User: The target is a Streptomyces gas vesicle protein, with this sequence: MPARDELLIDLIDHTEREGAGPRLTVITHGVVLTGRLTTHRTWAVSVADLLDDDSAPDEHFGEAFRREAAEPLARPPVFLHLHGCRLISGASSSPAAVGEYFRVPLDSVTAWSVR
The starting minibinder is: SFEALWEFYHRIRDSLSEPERIEMEILLIYYEMGAARAHYLRLMAKYLAKVASGEVTEEDEEEAEEDEEDYLELMRAYRKRLRRLERQLARAQQ

Predicted starting complex, target first:
């Protein structure tokens, strides 16, 4: 594994303690994504709620995500958890709405900035 | 602090009953919401200081709107988590 970005890891850890983090711009696989760092707990429960809202009454797709939310974040962290996400496509600064929640593997981040 | 309560809960949660675990999780969410609110209030205070000094720019206004939108979305997520847990607690206590 290449050298870890300890400053990004520190931001993730701070966000987990504070319940909210800064807004980031992230470049991953040549794609520019913006979003606000959030806790793994909020991300997982929010995704679980989306899955349950779209599921038949006897489906339990959100349950695994709720279990993940109840556990401490694995150390070292391997994902960014983002909300309020926008994808910046092409040369335009007109981001496409893509969904409220993404998670991005840290090893796929080629660049990042605050705001 | 949220971090202290979170660590304490995870040390003892296997010894708690289901209603007790749910009560602790609700308390943790209130603490987390409080921390997130404090974060947002710090961002707002910086913005308002710029307004008061006449130093506010259009970029500052756009960032403040974005910060507020993100905060409101986050609070909606916390309120949904609370409603779910409160229903689960009511069932566990019957």
């Amino acid at each position: 594994m290449p050298a870890r970005d300890e400053l990004l890891i520190d931001l993730i850890d701070h966000t987990e303690r504070e319940g909210a983090g800064p807004r980031l711009t992230v470049i991953t696989h040549g794609v520019v994504l913006t979003g606000r760092l959030t806790t793994h707990r909020t991300w997982a429960v929010s995704v679980a709620d989306l899955l349950d809202d779209d599921s038949a009454p006897d489906e339990h797709f959100g349950e695994a995500f709720r279990r993940e939310a109840a556990e401490p974040l694995a150390r070292p962290p391997v994902f960014l958890h983002l909300h309020g996400c926008r994808l910046i496509s092409g040369a335009s600064s007109s981001p496409a709405a893509v969904g409220e929640y993404f998670r991005v593997p840290l090893d796929s981040v080629t660049a990042w900035s605050v705001r | 602090s949220f971090e202290a309560l979170w660590e304490f809960y995870h040390r003892i949660r296997d010894s708690l009953s289901e209603p007790e675990r749910i009560e602790m999780e609700i308390l943790l969410i209130y603490y987390e919401m409080g921390a997130a609110r404090a974060h947002y209030l710090r961002l707002m205070a910086k913005y308002l200081a710029k307004v008061a000094s006449g130093e506010v720019t259009e970029e500052d206004e756009e960032e403040a709107e974005e910060d507020e939108e993100d905060y409101l979305e986050l609070m909606r997520a916390y309120r949904k988590r609370l409603r779910r847990l409160e229903r689960q607690l009511a069932r566990a206590q019957q």

Expert: All structures and binding outcomes here are computational estimates, and none has been measured.

User: What does E32N/K80Y/R84H do to the binder?

Expert: It is predicted to be very harmful, so the start remains the reference. In helix 2, E32 pairs with target R41, while in helix 3, K80 pairs with target D53 and R84 with target D49 and D52. The substitutions remove these complementary charges, a plausible cause, though no reliable pose emerges to confirm it.

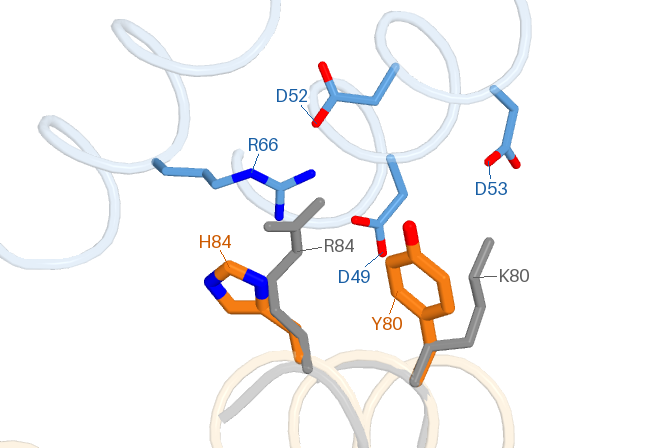
R84H and K80Y overlaid on the earlier pose near target D49, D52, D53 and R66, with old side chains gray, new ones orange and target residues blue. These views use one predicted model apiece and draw its polar contacts as dashes; a bond that most other predictions lack is treated as absent in the text.

User: How about E66L/D67E/E73Y in helix 3?

Expert: This design ranks far lower. Originally, E66 forms salt bridges with target R23, R86 and R115, D67 pairs with target R36 and R115, and E73 lies near the like-charged target E100. Leucine cannot pair with arginine, but the new placement is too uncertain to single it out.

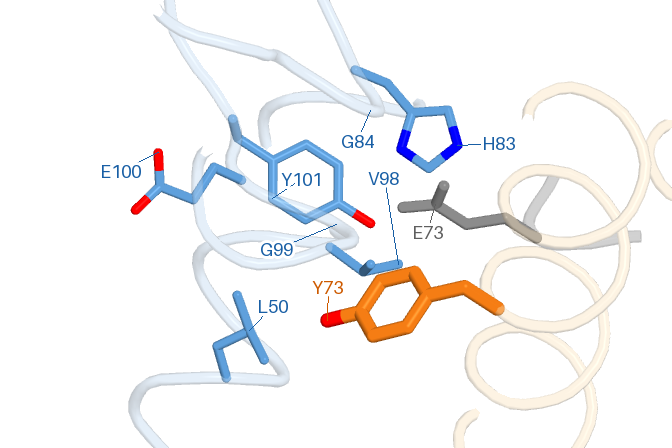
E73Y near target H83, E100 and Y101.

User: And H39Y/E63D?

Expert: The pair is predicted to be helpful and becomes the reference. In helix 2, Y39 keeps histidine's contact with target A20, reaches target G21 and hydrogen-bonds to its backbone. In helix 3, the shorter D63 retains the salt bridge to target R115 and adds a backbone hydrogen bond. Binder Y40 also engages target A20 and R36. Either substitution could account for the gain.

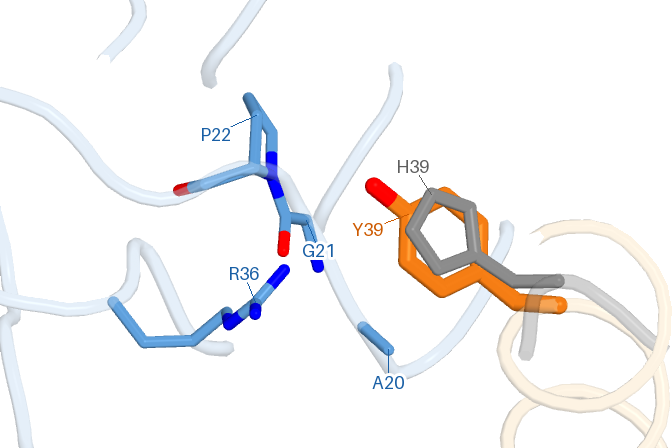
H39Y beside target A20, G21 and P22.

User: What happens with W6Q/D63N?

Expert: It is expected to hurt badly. The broad ring of W6, in helix 1, rests against target R41, A70, E71 and P72, whereas glutamine only grazes E16 and R41. N63 still touches target R115 but cannot form a salt bridge. Both losses probably matter.

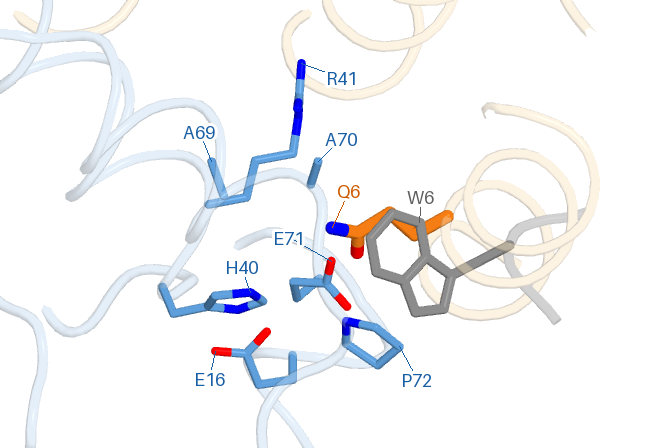
W6Q near target R41, A70, E71 and P72.

User: What about E3W/A36N/D70Q?

Expert: This is a much poorer predicted binder, and its pose shifts. W3 touches target R17 without glutamate's salt bridge. N36 loses alanine's backbone hydrogen bond to target E18, perhaps because that close approach needs a small residue. Q70 gives up salt bridges to target R23 and R36, contacting H83 and G84 instead.

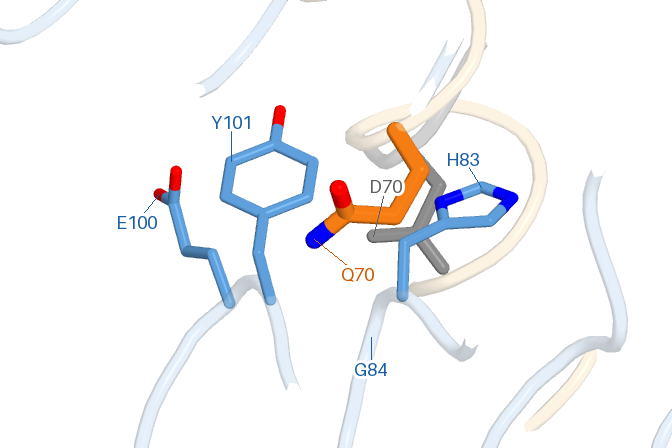
D70Q near target H83 and G84, with the old binder overlaid on the new pose.

User: How does H10Y/E66Q fare?

Expert: It ranks lower. In helix 1, Y10 leans on target A70 but loses histidine's hydrogen bond to that backbone and its contact with P72. Q66 still lies against target R23 and hydrogen-bonds to R86, which probably cannot replace glutamate's salt bridges.

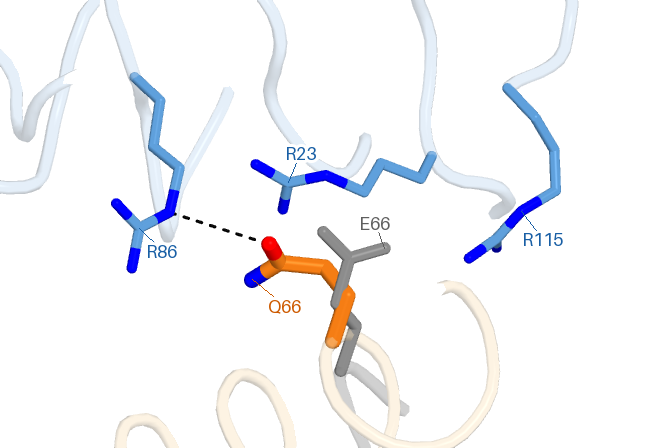
E66Q among target R23, R86 and R115.

User: And E66Q/E73Q?

Expert: The combination is predicted to be harmful. Q73 trades a hydrogen bond to target Y101 for bonds to H83, E100 and the G84 backbone. Q66 again forfeits its salt bridges, making it the likelier cause.

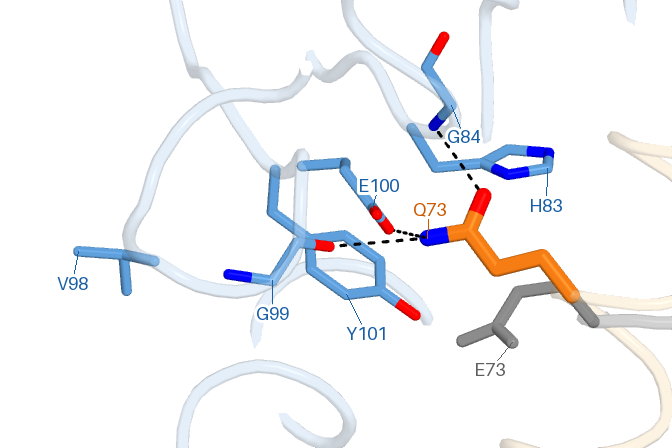
E73Q near target H83, G84, E100 and Y101.

User: What does E3P/D67N/K80W do?

Expert: It ranks far lower. P3 touches target R17 without a charge, N67 keeps only a hydrogen bond to target R36 in place of salt bridges to R36 and R115, and W80 loses the pairing with target D53. Each substitution removes a matched charge, so the blame may be shared.

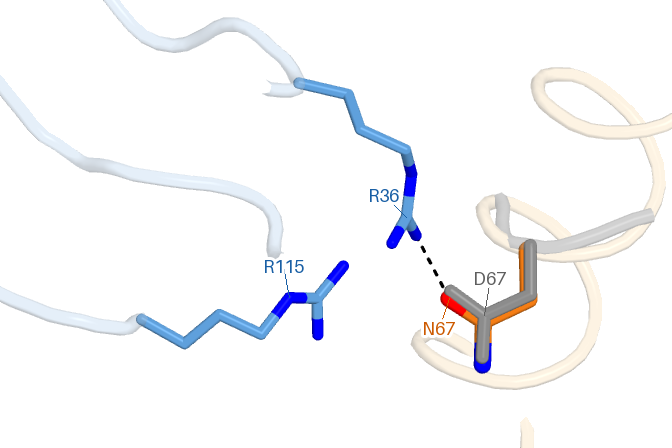
D67N beside target R36 and R115.

User: How about F2Y/Y40W/Y78F?

Expert: These substitutions are expected to hurt greatly. Y2 hydrogen-bonds to target R41 where phenylalanine packed, and F78 settles against target T42, which tyrosine only brushed. W40 loses tyrosine's hold on target A20 and R36, possibly because it is bulkier and lacks the hydroxyl.

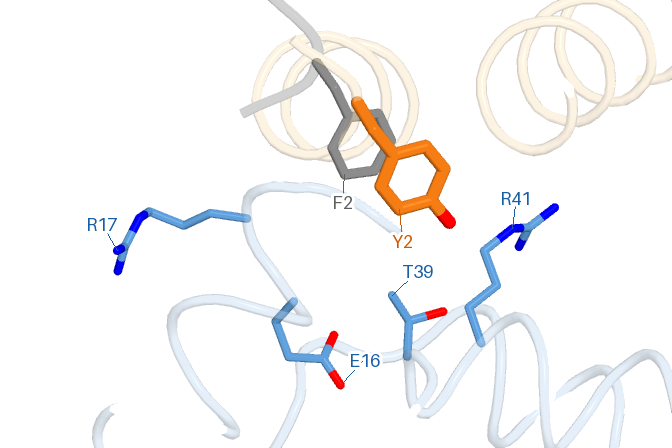
F2Y near target R17 and R41.

User: What about E3Y/R42N/E66P?

Expert: The design is a far poorer predicted binder, with no trustworthy pose. It removes the charges pairing E3 with target R17, R42 with target E18, and E66 with the target's arginine cluster. Proline may also distort helix 3.

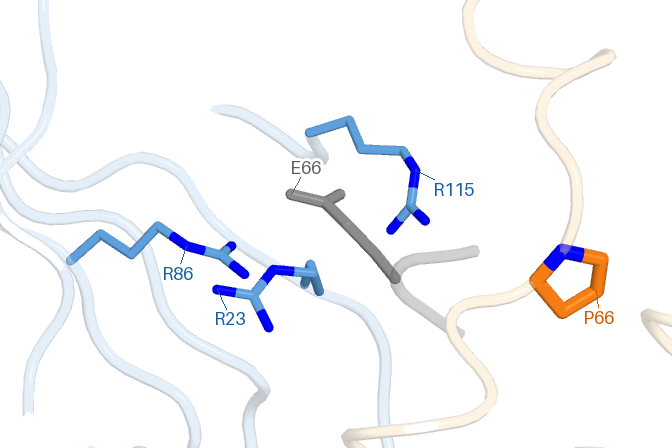
E66P overlaid on the earlier pose near target R23, R86 and R115.

User: And Y39M/R42Y/R84V?

Expert: This is predicted to be very harmful. M39 still fits against target A20 and G21 but lacks tyrosine's hydrogen bond. Y42 and V84 make no lasting contact, whereas the arginines paired with target E18 and with target D49 and D52, respectively. Those acidic sites seem to favor positive partners.

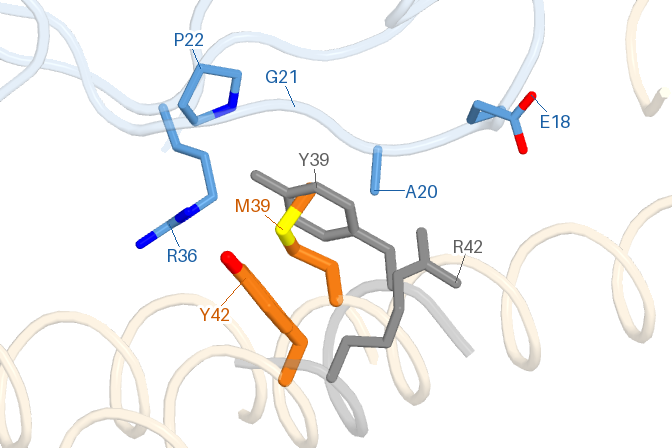
Y39M and R42Y near target E18, A20 and G21.

User: How does L43M/R84E compare?

Expert: It ranks far below the reference. In helix 2, L43 only skims target R36, and methionine makes no stable contact. E84 loses arginine's interactions and brings negative charge toward target D49 and D52, so the charge reversal is the likelier explanation.

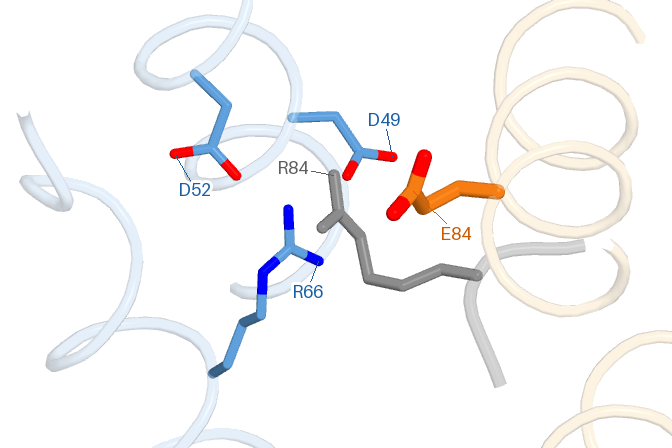
R84E near target D49, D52 and R66.

User: What happens with F2L/D63Q/E86Q?

Expert: It is expected to hurt. L2 gives up phenylalanine's packing on target R41 and makes a backbone hydrogen bond with R17. Q63 stays against target R115 but loses the salt bridge. Binder position 86 has no persistent contact either way, which points toward the other substitutions.

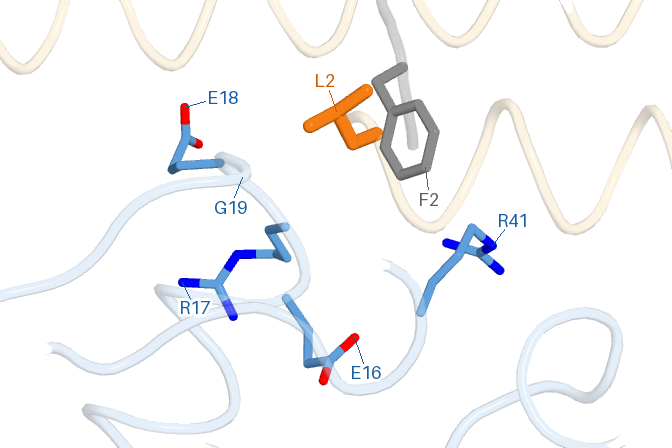
F2L near target R17 and R41.

User: And W6Q/D63N/Y78H?

Expert: This ranks lower, though less severely than W6Q/D63N alone. Q6 again loses tryptophan's packing, and N63 lacks the salt bridge to target R115. Like tyrosine, H78 only grazes target T42, so its contacts do not explain the milder drop.

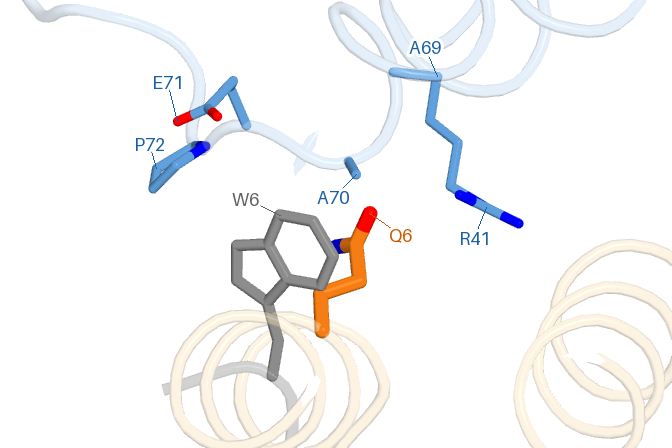
W6Q near target R41, E71 and P72.

User: What about D70E/E73R/K80R?

Expert: It is a much poorer predicted binder, and no dependable pose emerges. E70 and R80 keep the charges that paired with target R23 and R36 and with target D53, but change their geometry. R73 reverses the charge of a residue that hydrogen-bonded to target Y101. The cause remains unresolved.

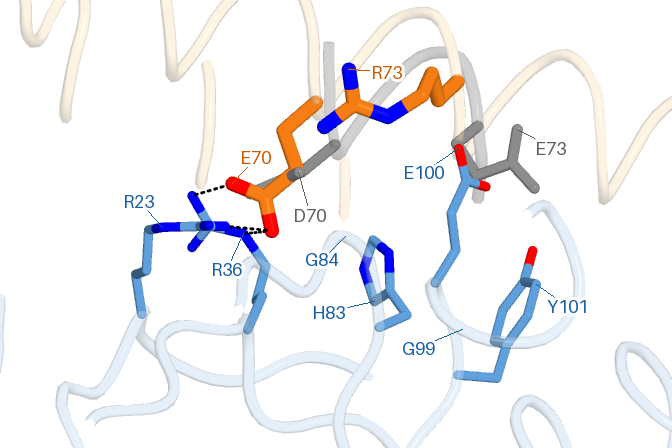
D70E and E73R near target R23, R36, H83 and E100.

User: How does I29V/A35G/E73Q fare?

Expert: It ranks higher and becomes the reference. In helix 2, position 29 stays out of steady contact, and G35, like alanine, just brushes target E18. Q73 keeps the hydrogen bond to target Y101, adds bonds to H83 and E100, and packs against H83. A neutral amide plausibly suits the neighborhood of E100 better than an acid, although E73Q is never tested alone.

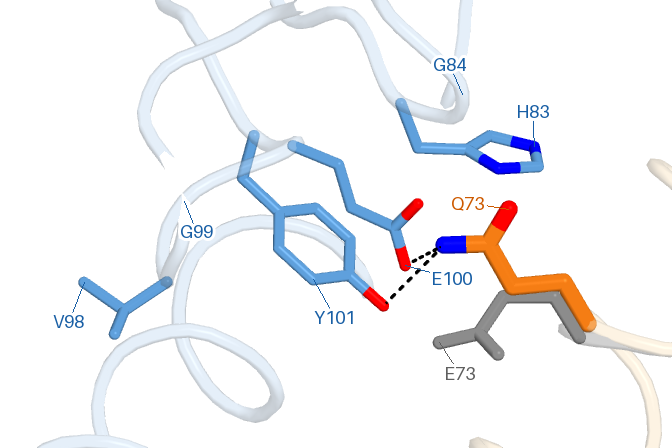
E73Q among target H83, E100 and Y101.

User: And D67L/Q73D?

Expert: The pair is predicted to be harmful. L67 loses the salt bridges to target R36 and R115, hardly reaching R36 at all. D73, shorter and negatively charged, loses glutamine's hydrogen bonds to target H83, E100 and Y101.

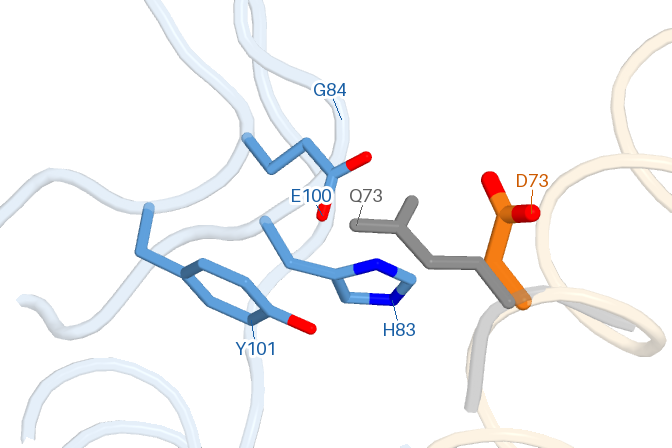
Q73D near target H83, E100 and Y101.

User: What does E3Y/E32Y/K80H do?

Expert: It is expected to hurt substantially. Y3 extends its packing from target R17 to E16 and L73. However, Y32 merely rests on target R41, losing that salt bridge and the hydrogen bond to T39. H80 touches target D49 but no longer pairs with D53. Packing apparently fails to make up for the lost charges.

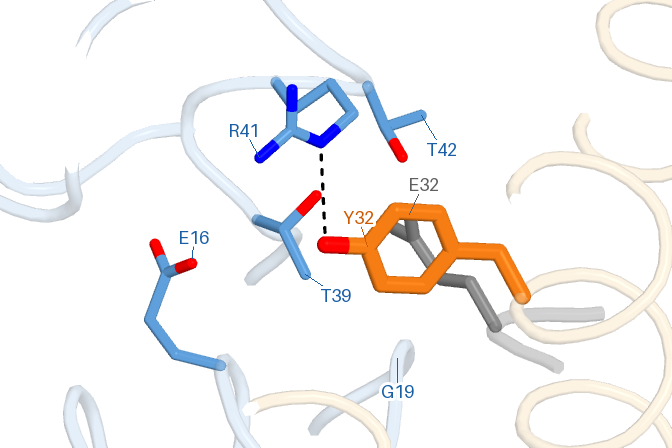
E32Y near target T39 and R41.

User: Which design is best overall, and what does this target want?

Expert: The best carries I29V/A35G/H39Y/E63D/E73Q and ranks far above the start, with a confidently predicted interface: SFEALWEFYHRIRDSLSEPERIEMEILLVYYEMGGARAYYLRLMAKYLAKVASGEVTEEDEEDAEEDEEDYLQLMRAYRKRLRRLERQLARAQQ

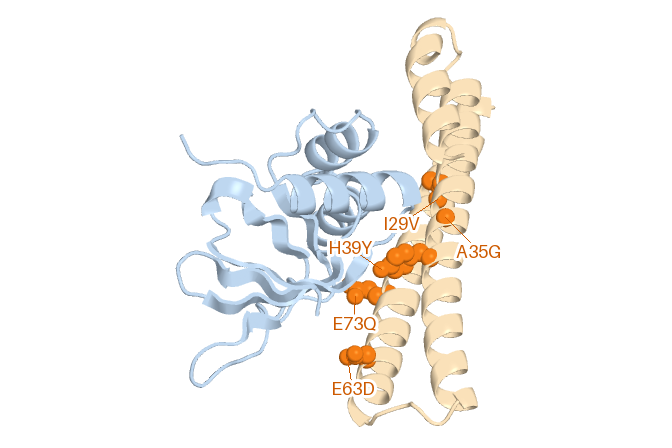
The final complex, with the target pale blue, the binder pale orange and side chains differing from the start as orange spheres.

Because the substitutions come in groups, preferences at single positions are inferences. The predictions favor an acidic stretch on binder helix 3, with D63, E66, D67 and D70 facing target R23, R36 and R115, followed by neutral Q73 bonding to target H83, E100 and Y101. Farther along, they favor positive K80 and R84 near the target's aspartates, although R84's salt bridges are absent from the final model.

On helix 2, they favor E32 opposite target R41, R42 opposite target E18, a small residue at 36, and tyrosines at 39 and 40 to pack and hydrogen-bond around target A20, G21 and R36. On helix 1, they favor aromatic F2 and W6 against target R41, with W6 and H10 also engaging the target's A70 to P72 stretch.

The changes to avoid, by these predictions, are neutralizing or reversing matched charges, replacing W6 with a smaller polar residue, and trading salt bridges or hydrogen bonds for bulk alone.